The target was a cyclophilin TM1367-like domain-containing protein from an unclassified Vibrio, and the binder was a nanobody.

Target sequence, possibly a single domain of the protein: MEVIEVKVGTITLDIQLNESDTASELLSELPIRSRVRRWGDEIYFPTQIDMDVSADAQEIVEVGDVAFWPPDQALCLFFGPTPCSNDGKPQAASAVNVVGKLLGDVTSLARVTDNSQVEVRLKT

Starting nanobody, numbered sequentially rather than by an antibody scheme: QVQLVESGGGLVQAGGSLRLSCAASGFTIIDAQMHWYRQAPGKEREWVAAIKVARDRIHYADSVKGRFTISRDNAKNTVYLQMNSLKPEDTAVYYCNVLLFRDDGGPDKYWGQGTQVTVSS

Backbone model:
Amino acid sequence: MEVIEVKVGTITLDIQLNESDTASELLSELPIRSRVRRWGDEIYFPTQIDMDVSADAQEIVEVGDVAFWPPDQALCLFFGPTPCSNDGKPQAASAVNVVGKLLGDVTSLARVTDNSQVEVRLKT
Amino acid sequence: QVQLVESGGGLVQAGGSLRLSCAASGFTIIDAQMHWYRQAPGKEREWVAAIKVARDRIHYADSVKGRFTISRDNAKNTVYLQMNSLKPEDTAVYYCNVLLFRDDGGPDKYWGQGTQVTVSS
Repeated sequence: MEVIEVKVGTITLDIQLNESDTASELLSELPIRSRVRRWGDEIYFPTQIDMDVSADAQEIVEVGDVAFWPPDQALCLFFGPTPCSNDGKPQAASAVNVVGKLLGDVTSLARVTDNSQVEVRLKT
Repeated sequence: QVQLVESGGGLVQAGGSLRLSCAASGFTIIDAQMHWYRQAPGKEREWVAAIKVARDRIHYADSVKGRFTISRDNAKNTVYLQMNSLKPEDTAVYYCNVLLFRDDGGPDKYWGQGTQVTVSS
């Protein structure tokens, strides 16, 4: 039940992690510094997290979900529909491991542009 | 210097097959996360398949699952995409991509120039 911090450009949001194995691996890899890509109402960035798809991985997730996408070792922040979405809910390109939820105003992420710097770190 | 060179594209009738190759230099594929992407005219680039060679960890997009097979030949430092039961919807430029991490811990992605696949109905 850890809370960590993500900074993307000028935007700072907290992430409430769940108790999944992937969330534990994410914690062990902090701090993470990367650059985001935009994909509809999702931003994502590659990491060194070395996990495969979990048994409970999902393709359709919820607004505010933070998830790990094994094919690109990416952390994904979902704040709305993606190009794969059919019903207005966020949908990944393939099943993702949900690791937590964004706290605060996720709609602020709509201002994020491609290649913005991102940092994920423990809160002090 | 990292380079990726795709080959094997061409024109094929629906139901046919093609095998794409991605020859890598400047790194060993054994240590890499390798991908195939494709981009049809006027559309965003779409992920197709991935392999993490050291883990034998393979993933496919739903649209190609059961028809496409990603594989490798470590001795030739090459990744392949066997494409069977091709459909007109598979028409695209196919790109090979690698995710590498530099000594400073930052991730870098490198792209090939792509190879054209055209599937006629």

The site included the target's helical Pro70, Pro71 and Asp72, a stretch from Pro46 to Gln48, and an acidic loop bearing Asp50 and Asp52. At the start, the binder's CDR2 faced the acidic loop, CDR3 lay along the Pro46 stretch, and CDR1 and framework Trp47 met target Pro71. All structures and outcomes here came from computation, with predicted interface scores standing in for measured affinities.

## Candidate 1: H35T/R57I

H35T/R57I was predicted to diminish binding sharply. Binder His35 had hydrogen-bonded to target Asp72 and the backbone of Pro71, while binder Arg57 had formed salt bridges with target Asp50 and Asp52. The candidate could not be placed reliably on the target. Shorter, uncharged side chains probably could not sustain those links, although neither edit was isolated. The starting design remained the incumbent.

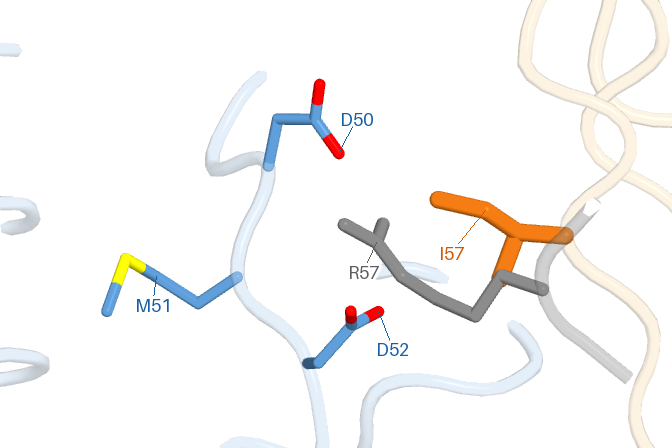
R57I is shown with the old side chain in gray, the new one in orange, and target Asp50, Met51 and Asp52 in blue. Dashes in these pictures mark polar contacts in a single prediction; the text goes by what most predictions agree on, which may be fewer bonds.

## Candidate 2: R57T

R57T alone was far inferior by the score. Threonine lacked the charge and length with which arginine had reached the target's Asp50 and Asp52, and again no dependable binding arrangement emerged. An edit at this CDR2 position was thus enough to unsettle the modelled complex.

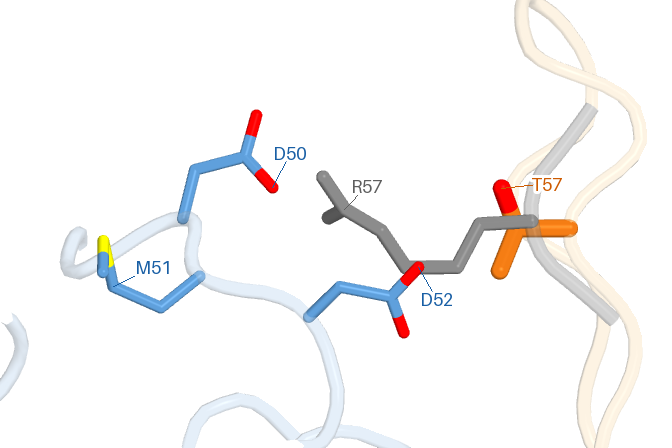
R57T is shown beside target Asp50, Met51 and Asp52.

## Candidate 3: K109R

The predicted effect of K109R was positive, and it became the incumbent. In CDR3, arginine kept lysine's salt bridge to target Asp72, despite sitting near the like charge of target Arg37. Binder His59 also gained contact with target Pro70. The broad guanidinium group may have offered the carboxylate better geometry than lysine's amine.

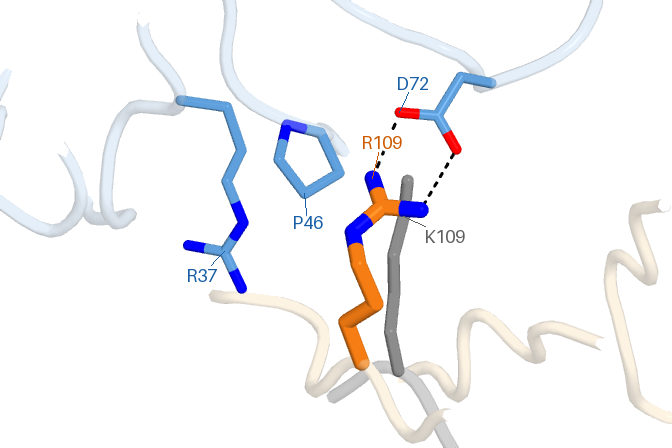
K109R is shown with target Arg37, Pro46 and Asp72.

## Candidate 4: R57T/P107L

R57T/P107L had a strongly negative predicted effect. Binder Thr57 made no lasting contact with the target, and Leu107 rested on target Pro46 much as proline had. Hydrogen bonds from binder His35 to the target's Pro71 backbone and from binder His59 to target Asp52 also disappeared. Given candidate 2, R57T was the likelier cause, leaving the effect of leucine unresolved.

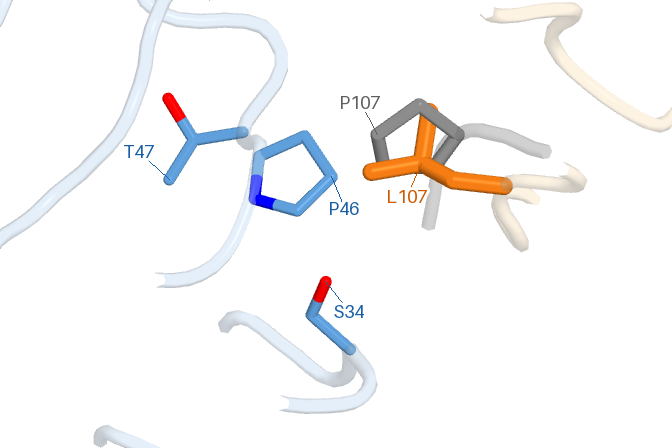
P107L is shown near target Ser34, Pro46 and Thr47.

## Candidate 5: R57L/G106S

By the score, R57L/G106S was inferior to the incumbent. Binder Leu57 still lay against target Asp52 but could form no salt bridges. Binder Gly106 had only grazed target Arg33, and serine found no regular partner. The retained packing might explain why the setback was milder than with Thr57, though the accompanying edits clouded that comparison.

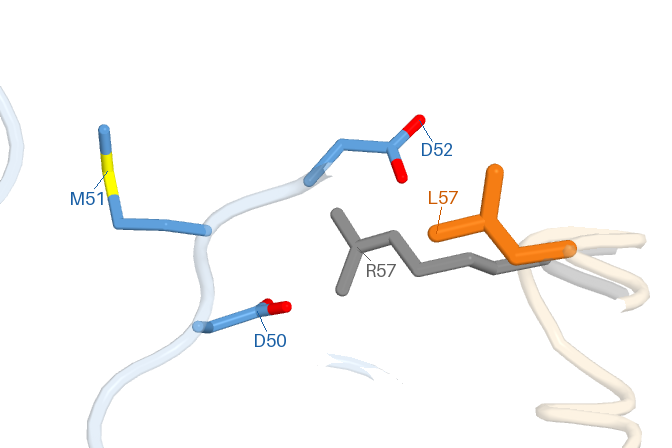
R57L is shown alongside target Asp50, Met51 and Asp52.

## Candidate 6: R57K/R109N

R57K/R109N was predicted to diminish binding greatly. Binder Lys57 kept the salt bridge to target Asp52 but not to Asp50. Binder Asn109 exchanged the bridge to target Asp72 for hydrogen bonds to target Arg37 and Asn115. New polar contacts arose elsewhere, while binder His35, Lys52 and His59 lost hydrogen bonds. The gains apparently did not make up for a looser hold on the target's aspartates, and either edit could have been responsible.

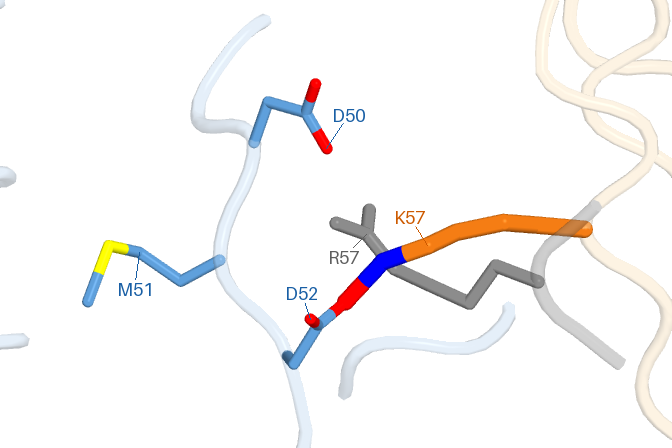
R57K is shown with target Asp50, Met51 and Asp52.

## Candidate 7: K52Y/R109K

For K52Y/R109K, the predicted effect was strongly negative. Binder Lys52 had made a salt bridge to target Asp50 and a hydrogen bond to target Gln73, whereas the edited nanobody had no trustworthy placement. Because R109K merely restored the starting residue, the lost placement pointed to K52Y. A bulky neutral ring presumably fitted poorly where a flexible cation had met the acidic loop.

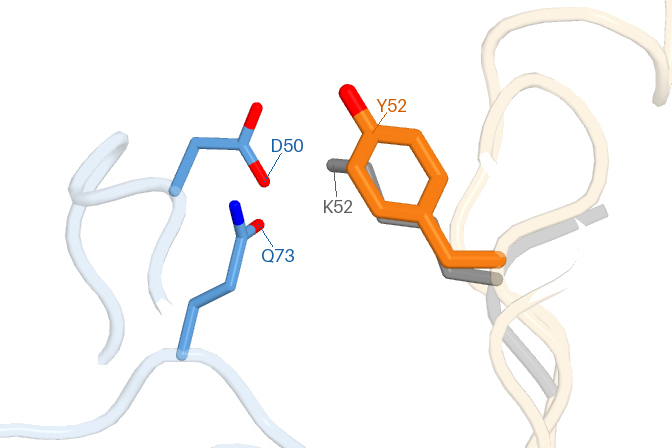
K52Y is shown with target Asp50 and Gln73.

## Candidate 8: F101N

F101N proved far inferior by the score. The binder's phenylalanine had covered target Thr47 and Gln48, while asparagine reached only Gln48. Although both target residues were polar, their carbon atoms offered a surface that a broad aromatic ring seemed to cover better than a small amide.

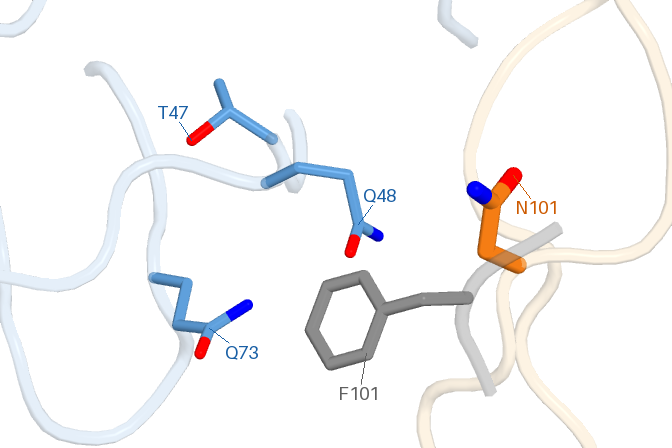
F101N is shown beside target Thr47, Gln48 and Gln73.

## Candidate 9: L99K/R109A

L99K/R109A was predicted to diminish binding substantially. Binder Lys99 kept leucine's contact with target Pro46 and formed a salt bridge to target Asp72, while Ala109 gave up arginine's bridge to that same residue. Supplying the charge from another position was therefore not an adequate exchange. The cost could have come from burying lysine in a nonpolar spot, removing arginine, or both.

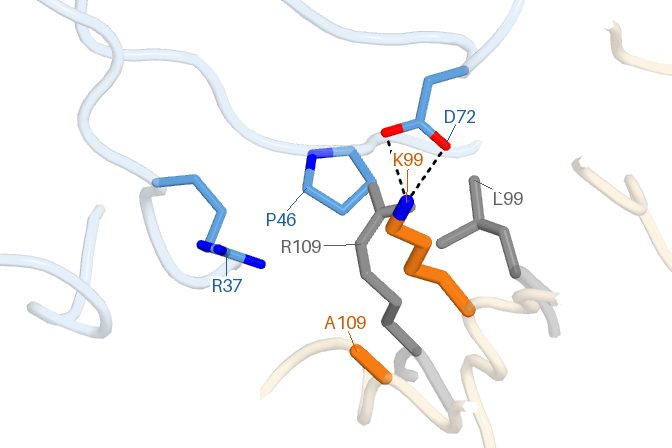
L99K/R109A is shown with target Arg37, Pro46 and Asp72.

## Candidate 10: P107I

P107I was predicted to boost binding and joined K109R in the incumbent. Proline had touched target Pro46, and isoleucine extended that contact across Thr47 and Gln48. The backbone of binder Gly106 gained a hydrogen bond to target Gln48, and binder Leu99 met target Asp72, although binder His59 left target Pro70. A larger branched side chain, together with release from proline's backbone constraint, may have let CDR3 settle closer.

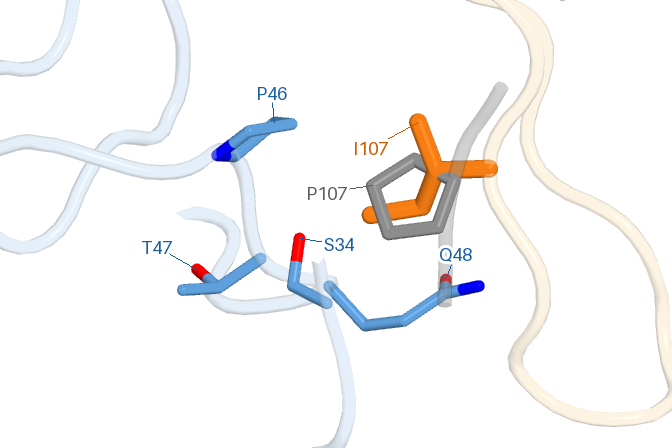
P107I is shown near target Ser34, Pro46, Thr47 and Gln48.

## Candidate 11: A54S

The predicted effect of A54S was large and negative. Neither alanine nor serine at this CDR2 position touched the target consistently, so the contacts did not explain the result.

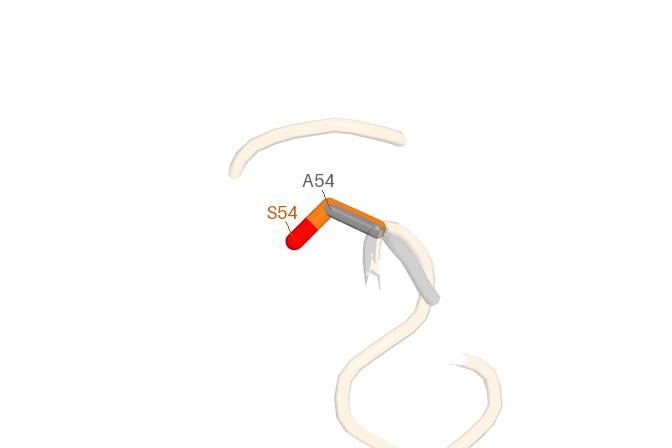
A54S is shown with no target residue close enough to be drawn.

## Candidate 12: A50Y/R102N

A50Y/R102N was far inferior to the incumbent by the score. Binder Ala50 had sat against target Pro71, and the backbone of binder Arg102 had hydrogen-bonded to target Gln48. The new complex was too uncertain for its contacts to be read. Tyrosine could have crowded the target's proline, but a contribution from R102N could not be excluded.

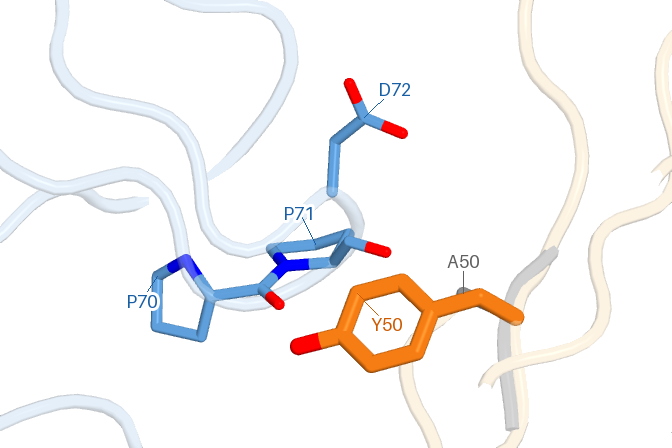
A50Y is shown with target Pro70, Pro71 and Asp72, with the variant laid onto the earlier design's pose.

## Candidate 13: R57Y

R57Y was predicted to diminish binding severely. Tyrosine stayed against target Asp52 but lost arginine's contact with Met51 and its salt bridges to Asp50 and Asp52. Farther away, the backbones of binder Arg102 and Gly106 lost their hydrogen bonds to target Gln48, while the framework picked up contacts. Bulk without positive charge appeared to be a poor match for the acidic loop.

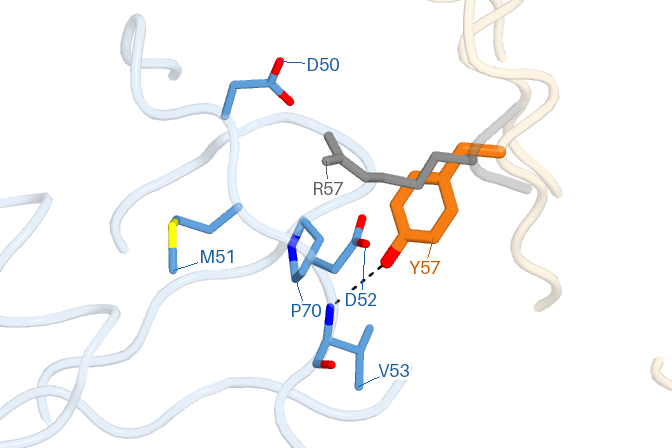
R57Y is shown among target Asp50, Met51, Asp52, Val53 and Pro70.

## Candidate 14: A50G

A50G was about level by the score, and the incumbent kept alanine. Glycine gave up the contact with target Pro71, while binder Gln33 and His35 closed against that proline. Their contacts may have compensated for the missing methyl group.

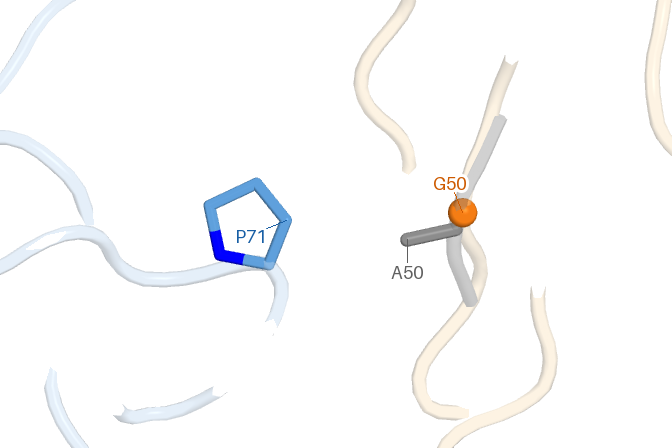
A50G is shown beside target Pro71.

## Candidate 15: Q33V/M34V

Q33V/M34V was superior by the score and was carried into the incumbent. Binder Gln33 had hydrogen-bonded to the target's Pro71 backbone, whereas Val33 only brushed target Pro71 and Gln73. Binder position 34 had no persistent target contact before or after. Nearby, binder His35 now pressed against target Pro71 and Asp72, and binder His59 regained target Pro70, though binder Trp47 lost target Ala93. The benefit may have come indirectly from repacking around CDR1, and neither edit could be credited alone.

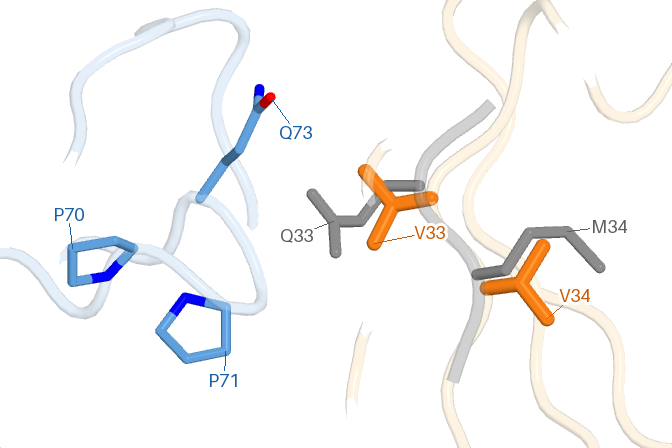
Q33V/M34V is shown with target Pro70, Pro71 and Gln73.

## The resulting design

The best design carried Q33V/M34V/P107I/K109R. It was far superior to the start by the score, and its interface was predicted with confidence.

Final sequence: QVQLVESGGGLVQAGGSLRLSCAASGFTIIDAVVHWYRQAPGKEREWVAAIKVARDRIHYADSVKGRFTISRDNAKNTVYLQMNSLKPEDTAVYYCNVLLFRDDGGIDRYWGQGTQVTVSS

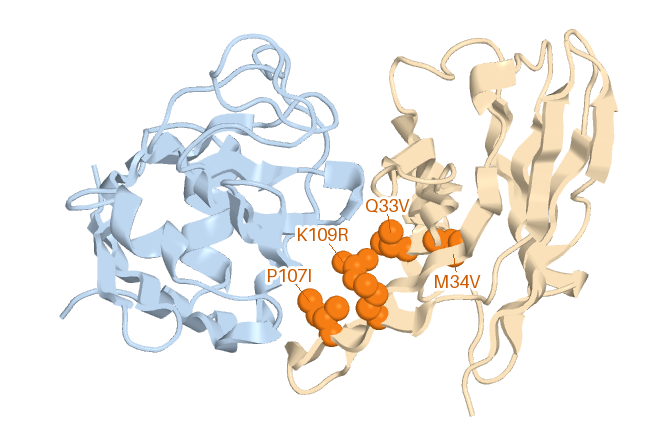
The whole final complex is shown with the target in pale blue, the binder in pale orange, and the side chains that differ from the start as orange spheres.

## What the predictions favored

The predictions favored positive charge facing the target's aspartates. Binder Lys52, Arg55 and Arg57 converged on target Asp50, and Arg57 also reached target Asp52. Every candidate that replaced Arg57 fell behind, although only threonine and tyrosine were tested alone. Opposite target Asp72, arginine was preferred to lysine at binder position 109.

Along target Pro46 to Gln48, they favored sizeable nonpolar side chains, namely binder Phe101 and Ile107 alongside Leu99, with the CDR3 backbone hydrogen-bonding to target Gln48. Around target Pro71, the best model relied on close packing by binder His35, Trp47 and His59, with alanine or glycine acceptable at position 50 and valines favored as a pair at 33 and 34.

The predictions argued against neutral replacements at binder positions 52 and 57, a small polar residue at 101 and serine at 54. On the weaker evidence of paired edits, they also disfavored a bulky ring at 50 and moving the positive charge from 109 to 99.